Interviewer: The target is a DUF45 domain-containing protein from Actinomycetota.

Target sequence: MTSSEDSGTYAVEDAFELEMPTRVLGLDEAGEWLMMIADNEGVDHPVVSQMSMSRSLQGLAFVDEWCISVRKKKMSQLLLVHEMAHLVTANGGHGREFRTQVVTFVRRYVSLAHAVRLHEMYVAAGLSVEPFAATR

Starting binder sequence: MTEDEILQKGADEVVNGIAELVDSGVDDLSELKAKFIEVLSDFMNKNEGLDIKKAYSFAKEKLQEYAEEKGLDFLEKMPARYDEQ

Predicted complex (target, then binder):
């Protein structure tokens, strides 16, 4: 059973991607992009792979293995930073720390406009997230 | 064959892949973790429709059993977390 924070976070992110699409990358470019993000963030480079999974799942972060697996060989930047945020946050799940990290990565690596809008949508949905100024 | 029986075979494949590297002298945890995901990925791609969360759990459990049997402390770490999109 998915918690209301989980389903709420998914619903916001789905609506956000529809309203303000992020760029779609192939596996090789996704790996290169995440390596650049990892370098800037001072963490190890994640392994990025494709893995068959339920149609309801688009990606998974295997924190112990430091790996991001995606269902399709083409995926959005939002999906990639969503999974990267799971790798770098201390707590699992889709809580305040996670959403703050997602907005931070969108701000740094996608665009300010995307980050502002995503943050607004999290707040409007009643999902806790740090103030936007804290997402630099 | 039941889904659980299929997943148990997948877990066996994962452990066998890890064991091959360990037997060849690999002791780099990053390399062993990458192998774990590589073998699991190959298994899932060959056996569409399986529950990845169960597959991962079965594989981690079997790896822990292997590590305990062989006295390999560096492989005994559990649990692994995953978070879905």
């Amino acid at each position: 059973m998915t918690s209301s924070e989980d389903s709420g976070t998914y619903a916001v992110e789905d609506a956000f991607e529809l309203e303000m699409p992020t760029r779609v990358l192939g596996l090789d470019e996704a790996g290169e992009w995440l390596m650049m993000i990892a370098d800037n963030e001072g963490v190890d480079h994640p392994v990025v792979s494709q893995m068959s999974m339920s149609r309801s799942l688009q990606g998974l972060a295997f924190v112990d293995e430091w790996c991001i697996s995606v269902r399709k060989k083409k995926m959005s930047q939002l999906l990639l930073v969503h999974e990267m945020a799971h790798l770098v946050t201390a707590n699992g799940g889709h809580g305040r720390e996670f959403r703050t990290q997602v907005v931070t990565f969108v701000r740094r690596y996608v665009s300010l406009a995307h980050a502002v809008r995503l943050h607004e949508m999290y707040v409007a949905a009643g999902l806790s997230v740090e103030p936007f100024a804290a997402t630099r | 064959m039941t889904e659980d029986e299929i997943l148990q075979k997948g877990a066996d494949e994962v452990v066998n892949g890890i064991a091959e590297l360990v037997d060849s002298g690999v002791d780099d945890l990053s390399e062993l973790k990458a192998k774990f995901i590589e073998v699991l990925s190959d298994f899932m791609n060959k056996n569409e429709g399986l529950d990845i969360k169960k597959a991962y759990s079965f594989a981690k459990e079997k790896l822990q059993e292997y590590a305990e049997e062989k006295g390999l402390d560096f492989l005994e770490k559990m649990p692994a977390r995953y978070d879905e999109q």

Designer: All structures and binding changes here are computed predictions, not measurements.

Interviewer: What happens with the binder substitutions Leu40 to Phe, in helix 2, and Tyr56 to Ala, in helix 3?

Designer: Predicted binding is greatly reduced. Tyr56 lies against the target's Phe62 and Glu65 and hydrogen bonds to that glutamate, while Leu40 only grazes target Met51. The variant cannot be placed reliably on the target. Losing the tyrosine is a plausible cause, but the two substitutions cannot be separated.

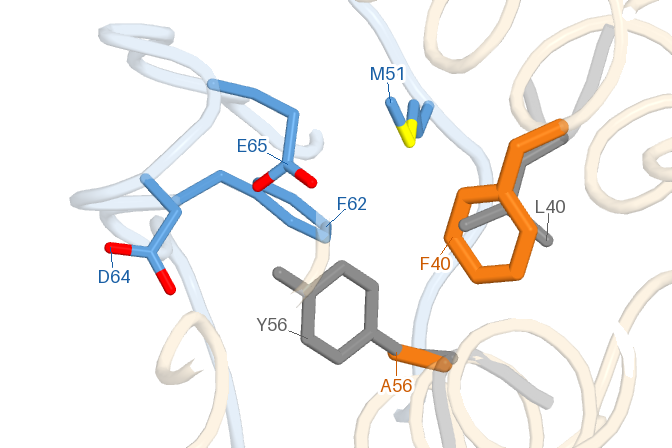
Leu40 to Phe and Tyr56 to Ala, with old side chains gray, new ones orange, and target Met51, Phe62, Asp64 and Glu65 blue. Only one of the repeated predictions is pictured each time, with dashes for its possible hydrogen bonds; some don't hold up in repeat predictions, and the text doesn't count them.

Interviewer: What about Lys53 to Phe, in helix 3?

Designer: Predicted affinity increases, and this variant becomes the template for further substitutions. The lysine has no lasting target contact, whereas the phenylalanine rests on the target's Leu57 and Leu60. Covering these hydrophobic side chains probably outweighs losing hydrogen bonds from binder Ser41 and Asp83 to the target's backbone.

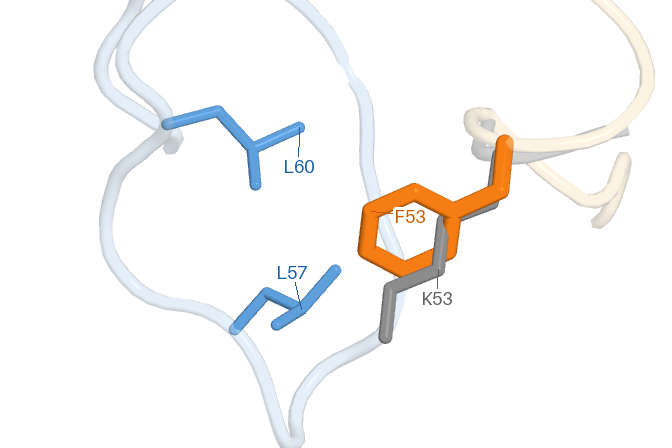
Lys53 to Phe, with target Leu57 and Leu60.

Interviewer: And Leu40 to Met?

Designer: Predicted binding is essentially unchanged, so leucine stays. In this template it already sits against target Met51, and methionine supplies a similar hydrophobic contact. Nearby, binder Ser41 trades its contact with that target residue for a hydrogen bond to the backbone of target Gln50.

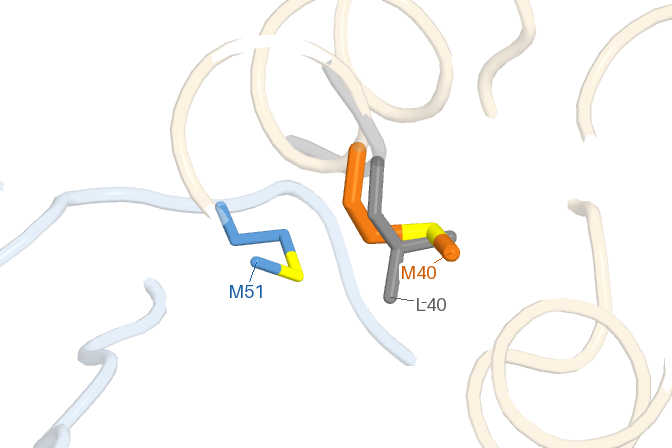
Leu40 to Met, with target Met51.

Interviewer: How does Ile52 to Met, in helix 3, fare?

Designer: The modelled interaction gets weaker. Both side chains touch the target's Met51, Leu60 and Phe62, so the contacts alone don't explain it. Perhaps a compact, branched side chain suits this patch better than a long, flexible one.

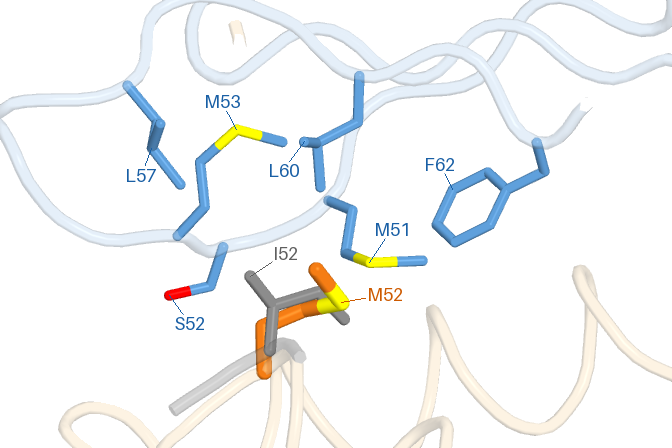
Ile52 to Met, with target residues including Met51, Leu60 and Phe62.

Interviewer: What does Tyr56 to Arg do?

Designer: It is expected to hurt badly. Arginine still touches target Phe62, and it replaces the tyrosine's hydrogen bond with salt bridges to target Asp64 and Glu65. Complementary charge apparently cannot make up for the fit of an aromatic ring tipped with a hydroxyl.

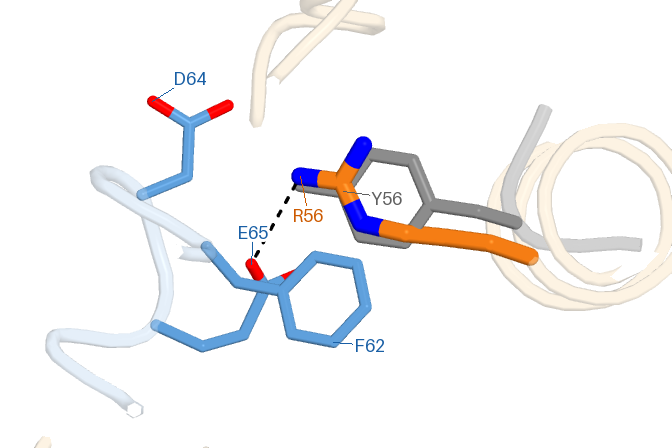
Tyr56 to Arg, with target Phe62, Asp64 and Glu65.

Interviewer: And Tyr82 to Lys, in the binder's C-terminal tail?

Designer: Predicted binding is improved, making this the new template. The tyrosine has no consistent partner in the previous template, while the lysine reaches target Asp64. A positive charge may suit that acidic surface, although the model shows only side-by-side contact, without a salt bridge.

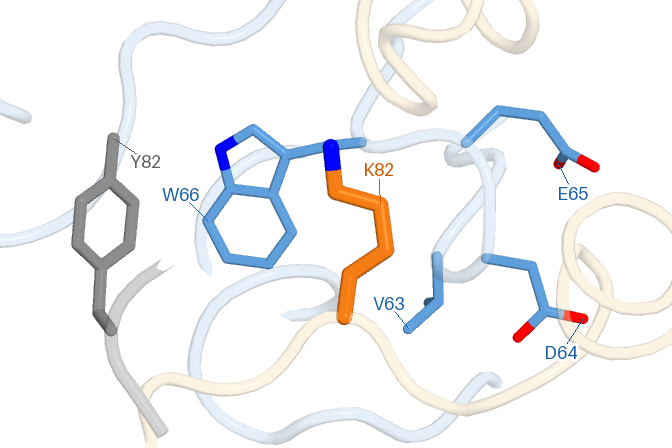
Tyr82 to Lys, with the old binder laid onto the new pose beside target Val63, Asp64, Glu65 and Trp66.

Interviewer: What about two loop substitutions together, Glu48 to Thr and Arg81 to Glu?

Designer: The predicted effect is neutral, and neither is kept. Binder position 48 only brushes target Ser52 with either side chain, and position 81 loses a marginal contact with target Asp64. Both seem too peripheral to matter much.

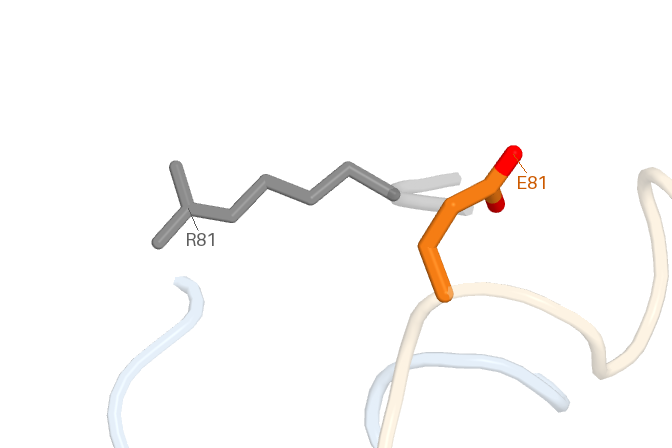
Arg81 to Glu, with the old binder laid onto the new pose and no target residue close enough to draw.

Interviewer: In helix 2, what comes of Lys33 to Arg with Phe36 to Lys?

Designer: Predicted affinity decreases. Arg33 keeps the hydrogen bond to the backbone of target Asp64 but no longer nestles against that residue. Lys36 touches target Glu65, as the phenylalanine does, and adds a salt bridge to it. However, the binder shifts, and its Lys60 loses its own bridge to that glutamate. The new charge may simply compete with an existing one, though either substitution could be responsible.

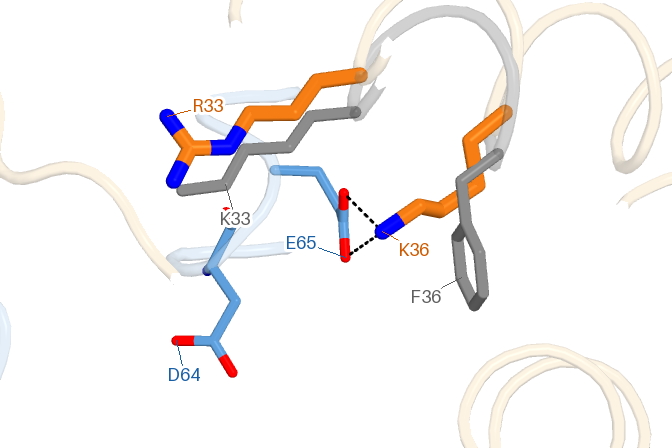
Lys33 to Arg and Phe36 to Lys, with target Asp64 and Glu65.

Interviewer: How about Tyr56 to Phe?

Designer: The modelled interaction gets much weaker. The ring still meets target Phe62 and Glu65 and now also Met51, but without the hydroxyl its hydrogen bond to Glu65 is gone. Helix 2 contacts also rearrange: binder Phe36 leaves target Glu65, and binder Ile37 moves from target Phe62 to Val47 and Met51. This suggests that the hydroxyl helps hold the wider interface in position.

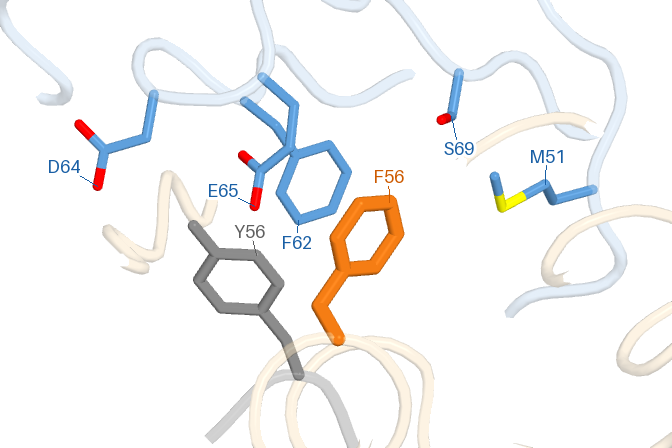
Tyr56 to Phe, with target residues including Met51, Phe62 and Glu65.

Interviewer: And Ile52 to Phe?

Designer: The predicted effect is strongly negative. Isoleucine fits against target Met51 and Leu60, whereas phenylalanine leaves no trustworthy bound arrangement to inspect. Together with the methionine result, this hints that room here is limited.

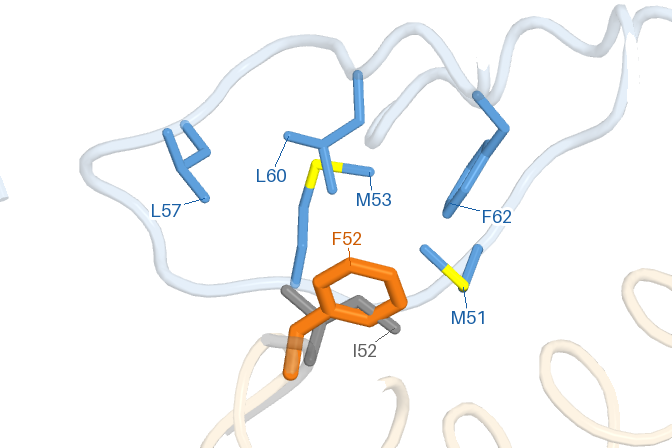
Ile52 to Phe, with target Met51, Met53, Leu57, Leu60 and Phe62.

Interviewer: What happens with Arg81 to Gln, in the tail?

Designer: Predicted affinity stays about level, and the template keeps arginine. Either residue just skims target Asp64, so the positive charge here appears to contribute little.

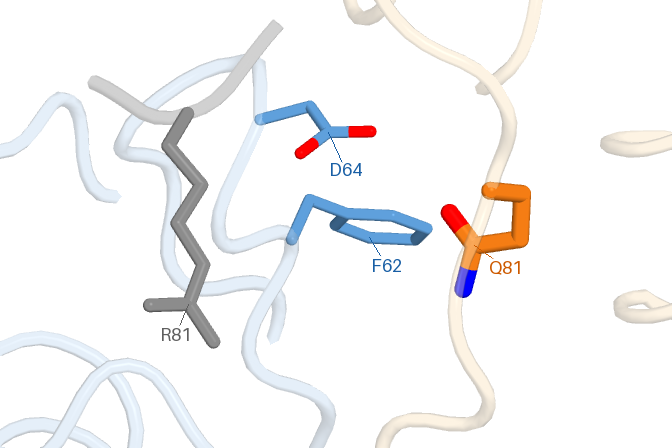
Arg81 to Gln, with the old binder laid onto the new pose beside target Phe62 and Asp64.

Interviewer: What about Phe36 to Leu together with Ile52 to Val?

Designer: The pair is expected to help, and both enter the template. Leu36 preserves the contact with target Glu65. Val52 stays against target Leu60 but gives up target Met51. Valine is branched like isoleucine but smaller, which fits the idea of a tight space. Still, neither residue gains a contact that explains the result, and neither can take the credit alone.

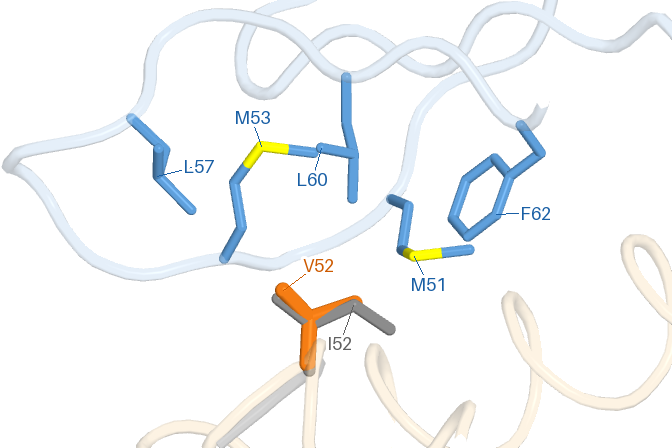
Ile52 to Val, with target Met51, Met53, Leu57, Leu60 and Phe62.

Interviewer: In helix 3, how does Tyr56 to Arg with Lys60 to Leu fare?

Designer: Predicted binding is sharply reduced. In the template, Tyr56 hydrogen bonds to target Glu65, and Lys60 forms salt bridges with target Asp64 and Glu65. The variant has no dependable modelled placement. Leucine cannot make those bridges, but arginine alone is already very unfavorable in an earlier template, so leucine's share is unclear.

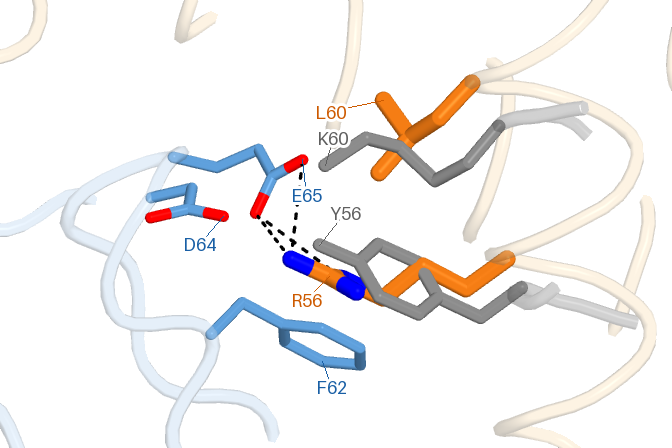
Tyr56 to Arg and Lys60 to Leu, with target Phe62, Asp64 and Glu65.

Interviewer: And Phe53 to Tyr with Tyr56 to Pro?

Designer: Predicted affinity decreases steeply. The template's Phe53 covers target Leu57 and Leu60, and its Tyr56 engages target Phe62 and Glu65, but how the variant would sit is uncertain. Proline removes the ring and hydroxyl and may disrupt helix 3, making it the likelier cause. Tyrosine at position 53 cannot be judged separately.

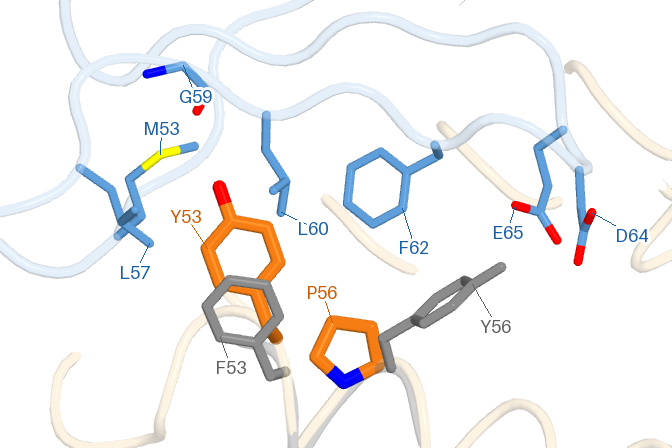
Phe53 to Tyr and Tyr56 to Pro, with the variant laid onto the template's pose beside target residues including Leu57, Leu60, Phe62 and Glu65.

Interviewer: What does Pro79 to Ala do in the tail?

Designer: The modelled interaction is about as strong as before, so proline stays. It makes only glancing contact with target Asp64, and alanine has no stable partner, so there is probably little to lose.

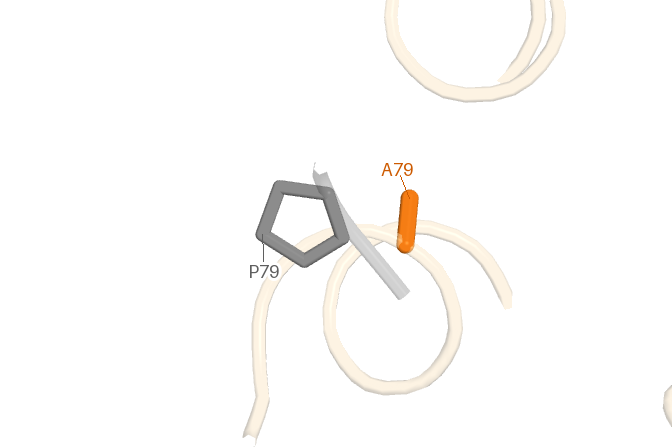
Pro79 to Ala, with no target residue close enough to draw.

Interviewer: What about Tyr56 to Phe on the current template?

Designer: Again, the predicted effect is strongly negative. The ring keeps its neighbors and adds target Met51, but the hydrogen bond to target Glu65 disappears. The binder shifts, taking its Leu36 off target Glu65 and its Ile37 off target Phe62. Seeing this in two templates strengthens the inference that the hydroxyl matters.

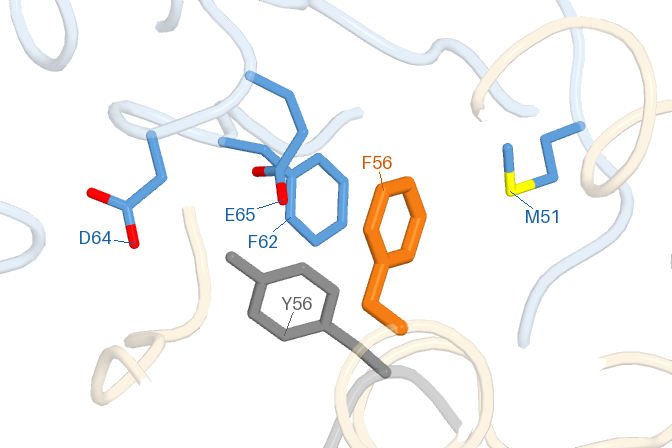
Tyr56 to Phe, with target Met51, Phe62, Asp64 and Glu65.

Interviewer: Which design is best overall?

Designer: It carries Phe36 to Leu, Ile52 to Val, Lys53 to Phe and Tyr82 to Lys. Its predicted binding is greatly improved over the start, and its interface is modelled with confidence.

Final binder sequence: MTEDEILQKGADEVVNGIAELVDSGVDDLSELKAKLIEVLSDFMNKNEGLDVFKAYSFAKEKLQEYAEEKGLDFLEKMPARKDEQ

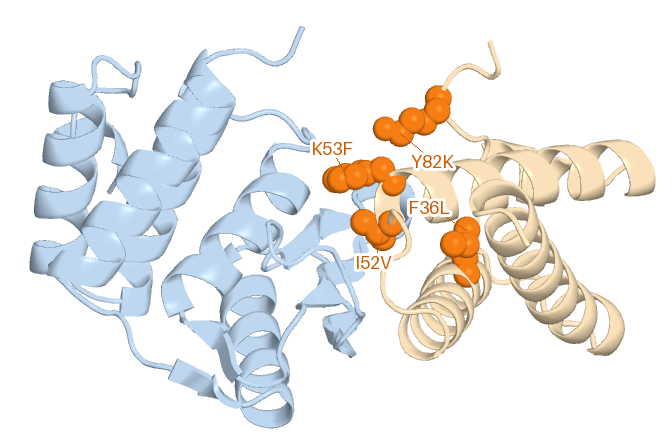
The final complex, with the target pale blue, the binder pale orange and side chains that differ from the start as orange spheres.

Interviewer: What does this target want from a binder?

Designer: The predictions favor two helices covering a hydrophobic patch and its acidic edge. The clearest preference is tyrosine at binder position 56, with its ring on target Phe62 and its hydroxyl bonded to target Glu65. They also favor phenylalanine at 53, over target Leu57 and Leu60, and a compact, branched side chain at 52.

In helix 2, the binder's hydrophobic Ile37 meets target Phe62, and its Leu40 and Met44 meet target Met51, while its Asn45 hydrogen bonds to target Gln50 and Ser52. Binder Lys33, Leu36 and Lys60 line the target's acidic edge at Asp64 and Glu65. Lysine is favored at binder position 82, although the tail makes no persistent contact in the final model.

The predictions argue against replacing the binder's Tyr56, putting a long or bulky residue at 52, or adding salt bridges at the expense of existing contacts.